# Side-chain swaps in a minibinder against HxlR

The surface this binder covers on HxlR, an HTH-type transcriptional activator from Amycolatopsis, is mostly helical. It runs from a stretch near the target's N-terminus along its C-terminal helices, with nonpolar and aromatic side chains bordered by charged ones. The binder, 64 residues long, lays two helices across it.

Target sequence: MGSEQATVDAVAYEIFHGVSGKWALPVMNLLGEGTLRFNELHAAAEGISHKMLTQTLRGLERDGVVRRLVHPTVPPRVDYSLTEAGQALRGTINGLCGWTRRYLEQIEAARTRFG

Starting binder: PSKRIIKILKRMEEELKPIKKELAREIESDDENSEILKIALEDLEEFLEELEEFIKIFEKQDNQ

Co-folded model of the target and the binder:
């Protein structure tokens, strides 16, 4: 009823977040700059719980978006980074979100006039 | 890349193509907003080209 504002923004946002969770894109954006350890991600992603970050990273790894690297040190060091597919996906989703935000009023006007 | 990610990307393409058509129509019929609509349409066309190429790359990798 009151959720029709930003309908186009919601298409990209809701599809991706509904399938990947609300933290997937923020985590991908943090990893877009480079390789991070779990605790670095947790600190940078304000408000995410340890459990939610673990689940988000597992899902992104399962989907081929994030690579988990275990370095053979003592103790082992675990790093996270985006795969090439992950970088491309991040760019695509961020591009659509940016486009939607820039032209939100024009997009909504065009959609409402036809339906 | 998983089938789920490909499905998400295809859903984005499916939702954006009708909007592209509506923007083009609006540019021809609404003089007040035609300049910003033209810019929006150009940006959307570039985005859709990138999205289509991305989907092809992902599908090719998934089939290999």
């Amino acid at each position: 009823m009151g959720s029709e504002q930003a309908t186009v923004d919601a298409v990209a946002y809701e599809i991706f977040h509904g399938v990947s969770g609300k933290w997937a894109l923020p985590v991908m954006n943090l990893l877009g700059e480079g390789t991070l350890r779990f605790n670095e991600l947790h600190a940078a992603a304000e408000g995410i719980s340890h459990k939610m970050l673990t689940q988000t990273l597992r899902g992104l790894e399962r989907d081929g978006v994030v690579r988990r690297l275990v370095h053979p040190t003592v103790p082992p060091r675990v790093d996270y980074s985006l795969t090439e597919a992950g970088q491309a996906l991040r760019g695509t989703i961020n591009g659509l979100c940016g486009w939607t935000r820039r032209y939100l009023e024009q997009i909504e006007a065009a959609r409402t006039r036809f339906g | 890349p998983s089938k789920r990610i490909i499905k998400i990307l295809k859903r984005m393409e499916e939702e954006l193509k009708p909007i592209k058509k509506e923007l083009a129509r609006e540019i021809e019929s609404d003089d007040e907003n035609s300049e910003i609509l033209k810019i929006a349409l150009e940006d959307l066309e570039e985005f859709l080209e990138e999205l289509e190429e991305f989907i092809k790359i992902f599908e090719k990798q998934d089939n290999q």

All structures and binding changes here come from a computer model assessing predicted interfaces, and none is measured. Every swap is in the binder, and each variant is compared with the working design, the best one so far.

## Arg25Ile

What happens when Arg25, in the first helix, becomes isoleucine?

Result: Predicted binding is essentially unchanged. Neither side chain makes steady contact with the target, which may be why trading a charge for a nonpolar group matters little. The swap is not kept.

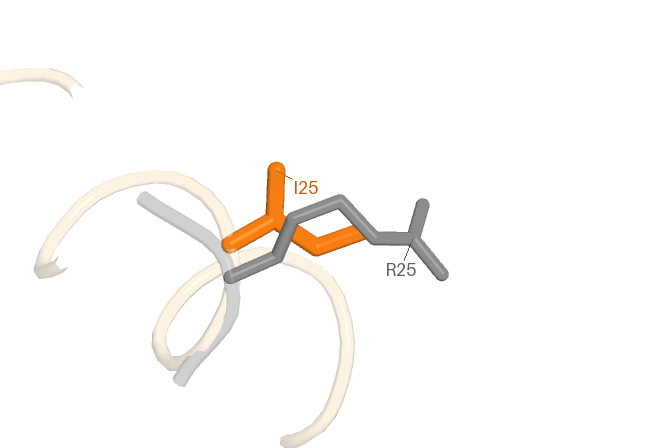
Arg25Ile, with the old binder overlaid on the new pose, the old side chain gray and the new one orange; target residues, blue in close-ups, are too distant to appear. Only one of the repeated predictions is pictured each time, with dashes for its possible hydrogen bonds; a bond that most other predictions lack is treated as absent in the text.

## Asp43Glu

How does lengthening Asp43, in the second helix, to glutamate affect the design?

Result: Computed binding goes up. Both acids pack against and hydrogen-bond to the target's Tyr103, but glutamate adds a salt bridge to its Arg102. The extra methylene probably brings the carboxylate within reach of both partners. This variant becomes the working design.

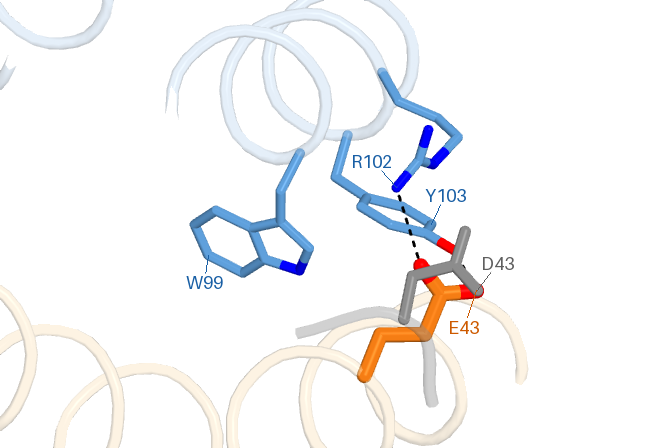
Asp43Glu beside the target's Trp99, Arg102 and Tyr103.

## Glu26Lys

What does reversing the charge of Glu26, in the first helix, do?

Result: The prediction hardly moves. Glu26 has no steady contact in the current pose, and lysine only grazes the target's Ala109 and Ala110, so little seems to be lost or gained. Glutamate stays.

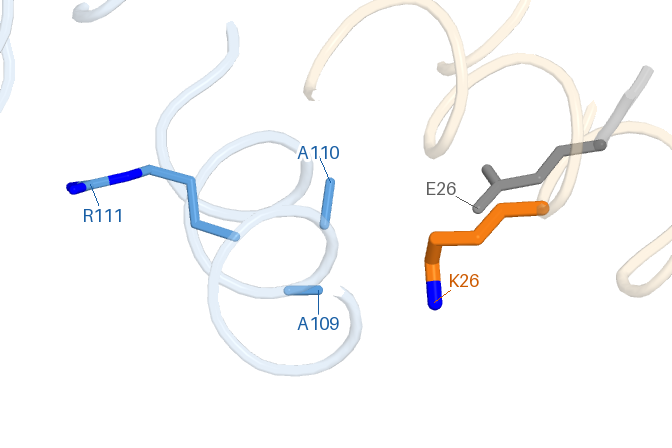
Glu26Lys near the target's Ala109, Ala110 and Arg111.

## Ile36Tyr

How does tyrosine fare in place of Ile36, early in the second helix?

Result: The swap is expected to reduce affinity. Isoleucine packs against the target's Tyr103 and Gln106, whereas tyrosine barely reaches them. The binder's Ile5, Ile8 and Leu9 also lose contacts. The larger, flat ring probably fits this spot less well, and it is rejected.

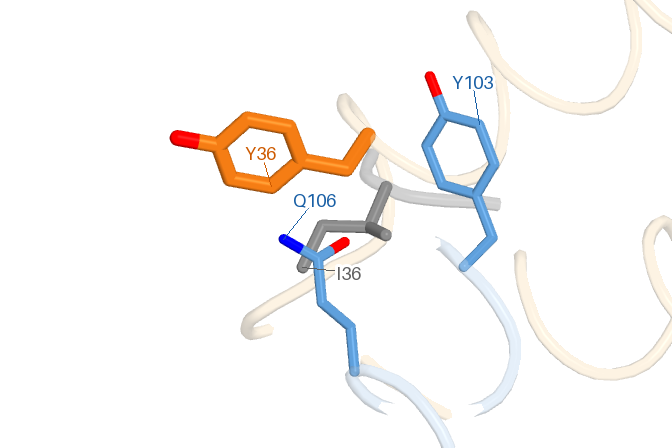
Ile36Tyr with the target's Tyr103 and Gln106.

## Phe47Ile

What follows when Phe47, midway along the second helix, becomes isoleucine?

Result: This variant comes out ahead in the prediction. Phenylalanine rests on the target's Thr92 and Leu96; isoleucine keeps Leu96 and exchanges Thr92 for Trp99. A compact, branched side chain may nestle better between the leucine and the indole ring. The swap joins Asp43Glu in the working design.

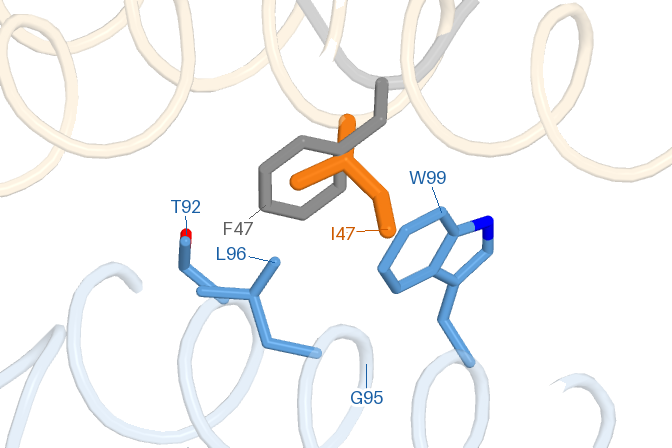
Phe47Ile among the target's Thr92, Gly95, Leu96 and Trp99.

## Ser29Glu

What does an acid do in place of Ser29, at the end of the first helix?

Result: Computed binding holds level. Serine's hydrogen bond to the target's Arg113 becomes a salt bridge, perhaps an even trade because water competes for both. Serine is retained.

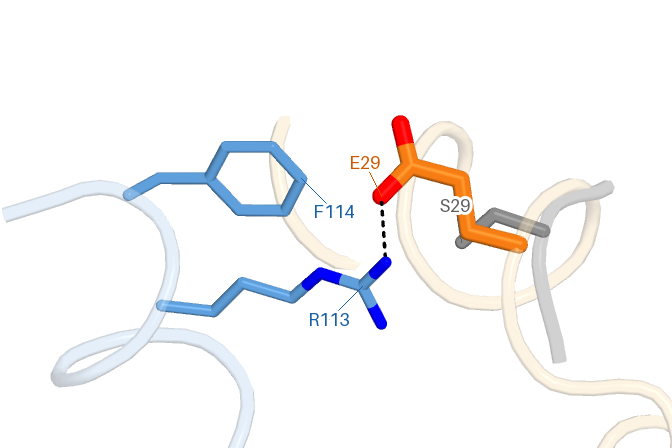
Ser29Glu next to the target's Arg113 and Phe114.

## Lys21Trp/Arg25Met/Phe54Leu

How does the design respond to tryptophan and methionine in the first helix, together with leucine in the second?

Result: Predicted binding is greatly improved. Lys21 and Arg25 have no steady target contacts, whereas Trp21 and Met25 both pack against the target's Phe114, plausibly shielding its ring from water. Leu54 keeps phenylalanine's contact with the target's Ala88 and adds Leu89 and Thr92.

The pose also shifts, and the binder's Ser2 and Arg4 gain hydrogen bonds to the target's backbone. No single swap can be credited, and all three are carried forward.

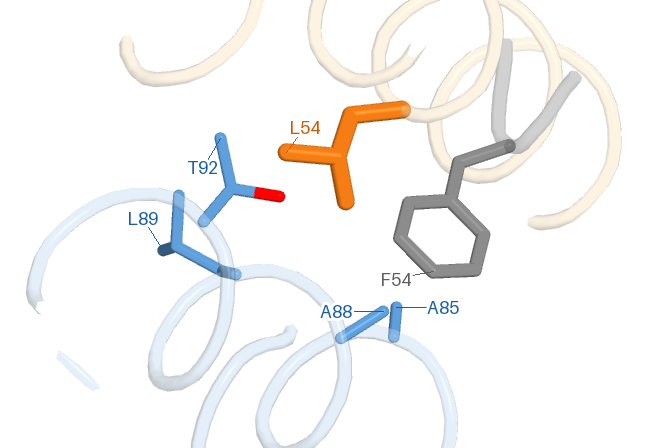
Phe54Leu with the target's Ala85, Ala88, Leu89 and Thr92.

## Leu23His

What happens when histidine replaces Leu23 in the first helix?

Result: Computed binding goes down. Leucine packs against the target's Trp99, while histidine turns to its Tyr103, packing and hydrogen-bonding there. The binder's Trp21 also loses its contact with the target's Phe114. The polar interaction apparently cannot repay the lost nonpolar packing, so leucine stays.

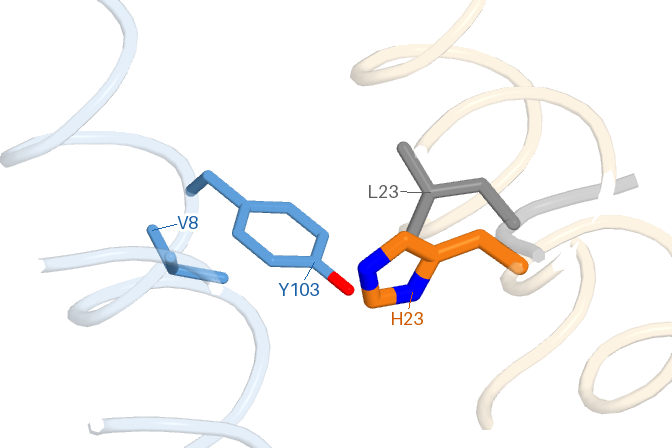
Leu23His near the target's Val8 and Tyr103, with the old binder overlaid on the new pose.

## Glu15Leu/Leu23Met/Glu43Val

What comes of replacing two acids with nonpolar residues while changing Leu23 to methionine?

Result: The combination comes out behind in the prediction. Position 15 moves from the target's Ile15 to its Ala10 and Val11, and Met23 preserves the Trp99 contact. Val43 also packs against Trp99 but gives up the bonds to the target's Arg102 and Tyr103. That loss is a plausible cause, given the Asp43Glu outcome, though this variant does not isolate it. None of the three is kept.

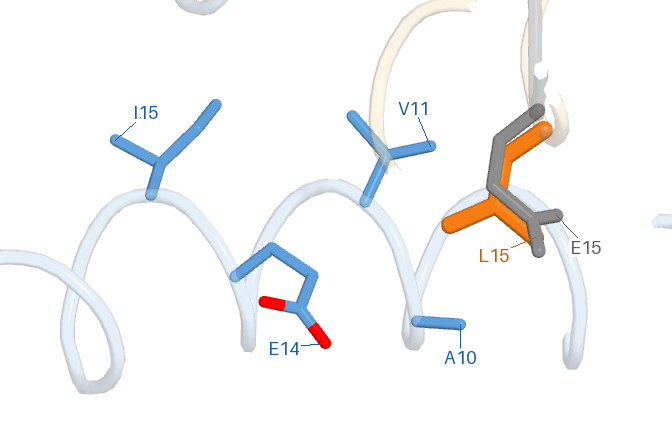
Glu15Leu beside the target's Ala10, Val11, Glu14 and Ile15.

## Lys7Arg

How does arginine compare with Lys7, early in the first helix?

Result: Predicted binding stays about the same. The charge is preserved and neither residue steadily touches the target. Lysine remains.

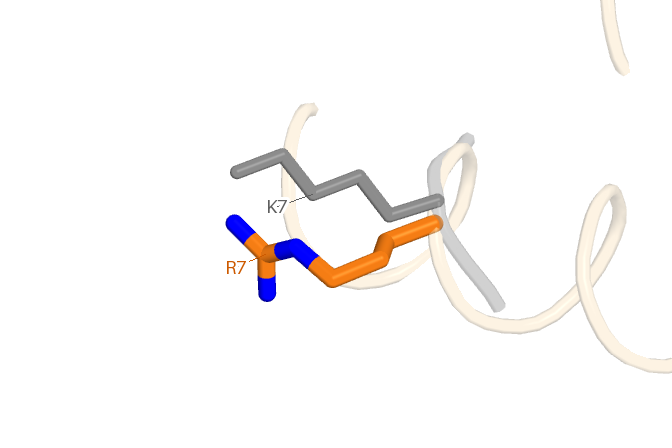
Lys7Arg, with no target residue near enough to be drawn.

## Glu22Gln

What does neutralizing Glu22, in the first helix, do?

Result: The two designs are about even in the prediction. Glutamine still packs against the target's Ala110, Arg111 and Phe114, losing Gly115. Shape seems to matter more than charge here, and the swap is set aside.

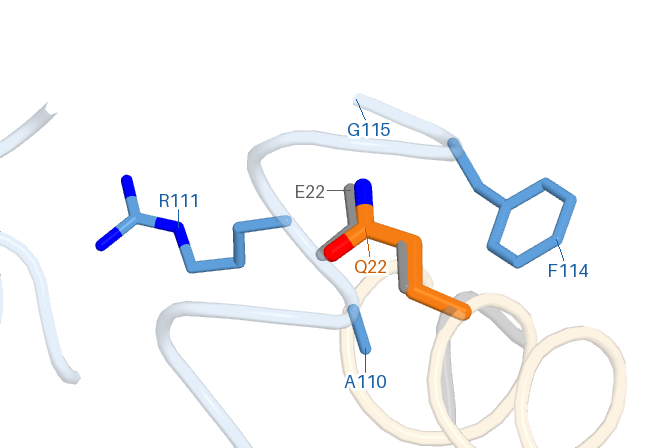
Glu22Gln with the target's Ala110, Arg111, Phe114 and Gly115.

## Ile39Gln

What happens when Ile39, in the second helix, becomes polar glutamine?

Result: No appreciable change in affinity is expected. Both residues merely brush the target's Tyr103, suggesting that this position contributes little. Isoleucine is retained.

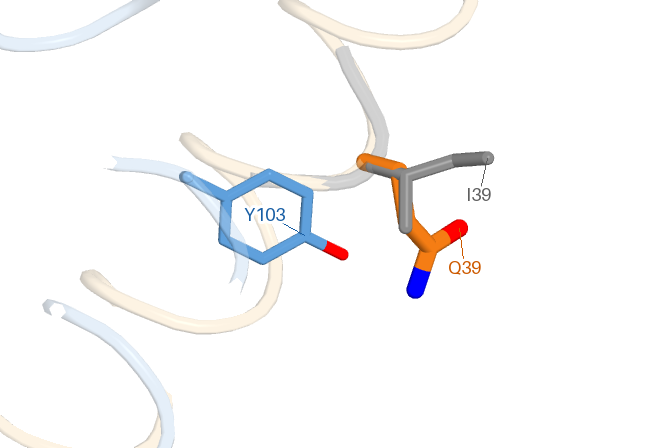
Ile39Gln near the target's Tyr103.

## Gln61Tyr

How does tyrosine fare in place of Gln61, near the binder's C-terminus?

Result: Computed binding is much as before. Glutamine hydrogen-bonds to the backbone of the target's Gly64, and tyrosine packs against that loop residue instead. One contact may offset the other, and the swap is not adopted.

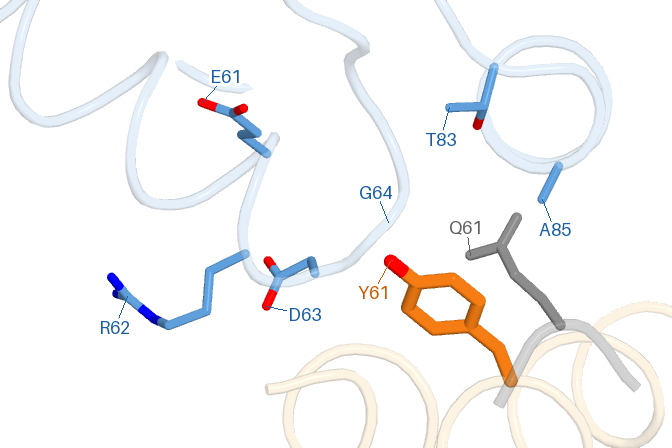
Gln61Tyr beside the target's Asp63, Gly64, Thr83 and Ala85.

## Arg4Ser

What follows from shortening Arg4, at the start of the first helix, to serine?

Result: Predicted binding is effectively unchanged. Arginine forms a salt bridge with the target's Asp63 and a hydrogen bond to its Val19 backbone; serine offers only a hydrogen bond to Asp63. The contacts do not explain why this costs so little. Arginine stays.

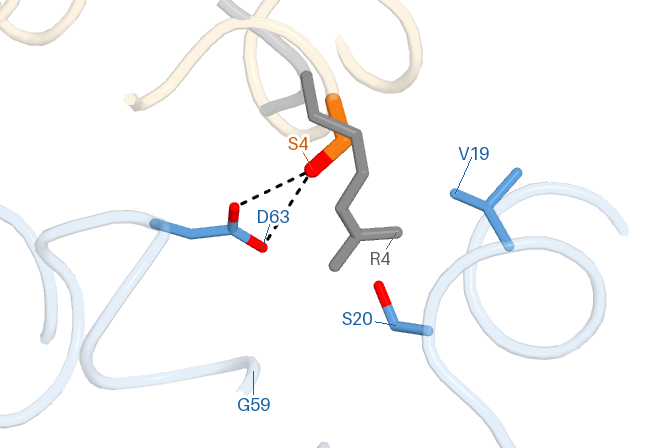
Arg4Ser with the target's Val19, Ser20, Gly59 and Asp63.

## Ser2Pro/Ser29Glu/Glu50Gln

What do proline near the N-terminus, an acid at position 29 and an amide in the second helix do together?

Result: The prediction shows no clear difference. Pro2 loses serine's hydrogen bond to the backbone of the target's Asp63. Glu29 packs against the target's Arg113 and Phe114, which serine only skims in this pose. Gln50, like glutamate, packs against and hydrogen-bonds to the target's Thr92. Small effects may cancel, and the set is not kept.

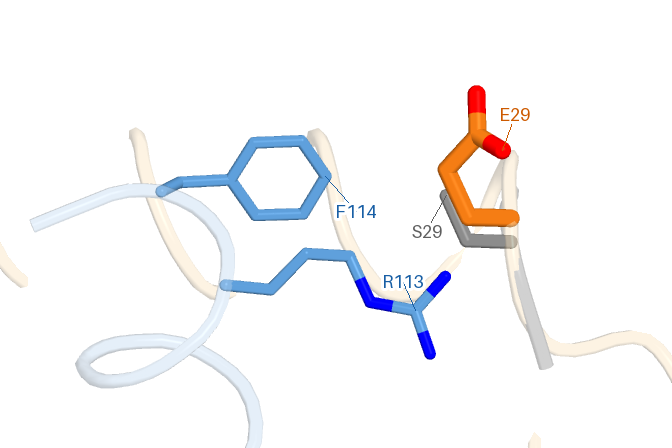
Ser29Glu alongside the target's Arg113 and Phe114.

## Ile8Val/Glu22Gln/Glu26Ala

How does the first helix respond to trimming Ile8 and removing two negative charges?

Result: Computed binding stays roughly level. Val8 keeps the target's Phe16 and Val19 and adds its Ile15, while Gln22 again loses Gly115. Glu26 in this pose touches the target's Ala110 and Phe114 and forms a salt bridge with Arg113; alanine keeps only Phe114. That bridge appears dispensable, unless the other swaps compensate. These swaps are not adopted.

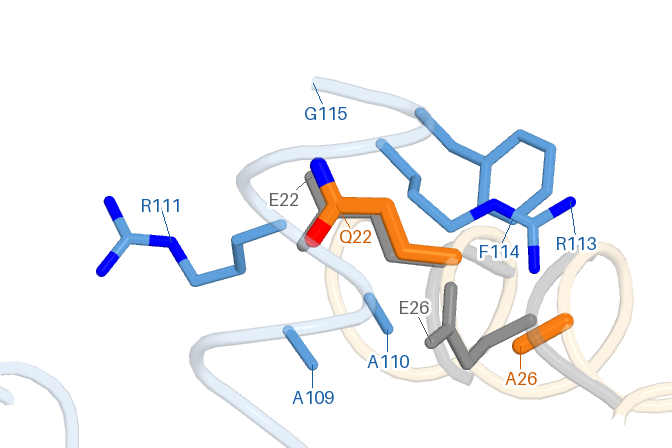
Glu22Gln/Glu26Ala near the target's Ala110, Arg111, Arg113, Phe114 and Gly115.

## The final design

The best design overall carries Lys21Trp/Arg25Met/Asp43Glu/Phe47Ile/Phe54Leu. Its predicted binding is far better than the starting binder's, and its interface is modelled with confidence.

Final binder: PSKRIIKILKRMEEELKPIKWELAMEIESDDENSEILKIALEELEEILEELEELIKIFEKQDNQ

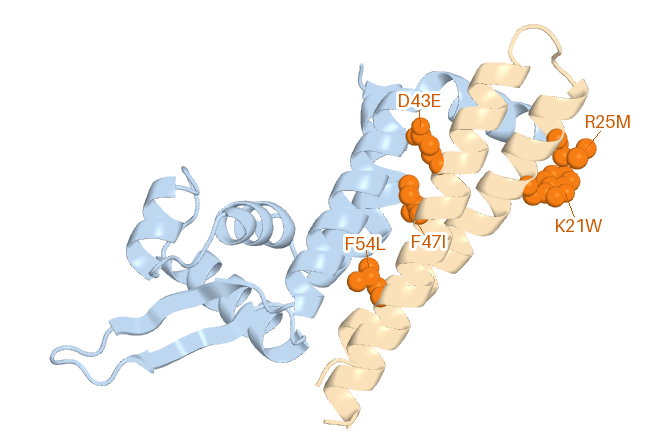
The whole final complex, with the target pale blue, the binder pale orange and the side chains that differ from the start shown as orange spheres.

## What this target wants from a binder

The predictions favor aliphatic side chains along the target's C-terminal helices: binder Leu23 and Ile47 against Trp99, Ile47 also against Leu96, and Ile36 against Tyr103 and Gln106. They also favor Trp21 and Met25 on the target's Phe114, with Leu54 on its Ala88, Leu89 and Thr92, though only as a set.

The best-supported polar choice is glutamate at binder position 43, long enough to engage the target's Arg102 and Tyr103 together. Charges at binder positions 4, 22, 26 and 29 appear to matter little, as do the swaps tried at 7, 39 and 61.

The predictions argue against tyrosine at 36, histidine at 23, a return to phenylalanine at 47 and, less certainly, giving up the acid at 43.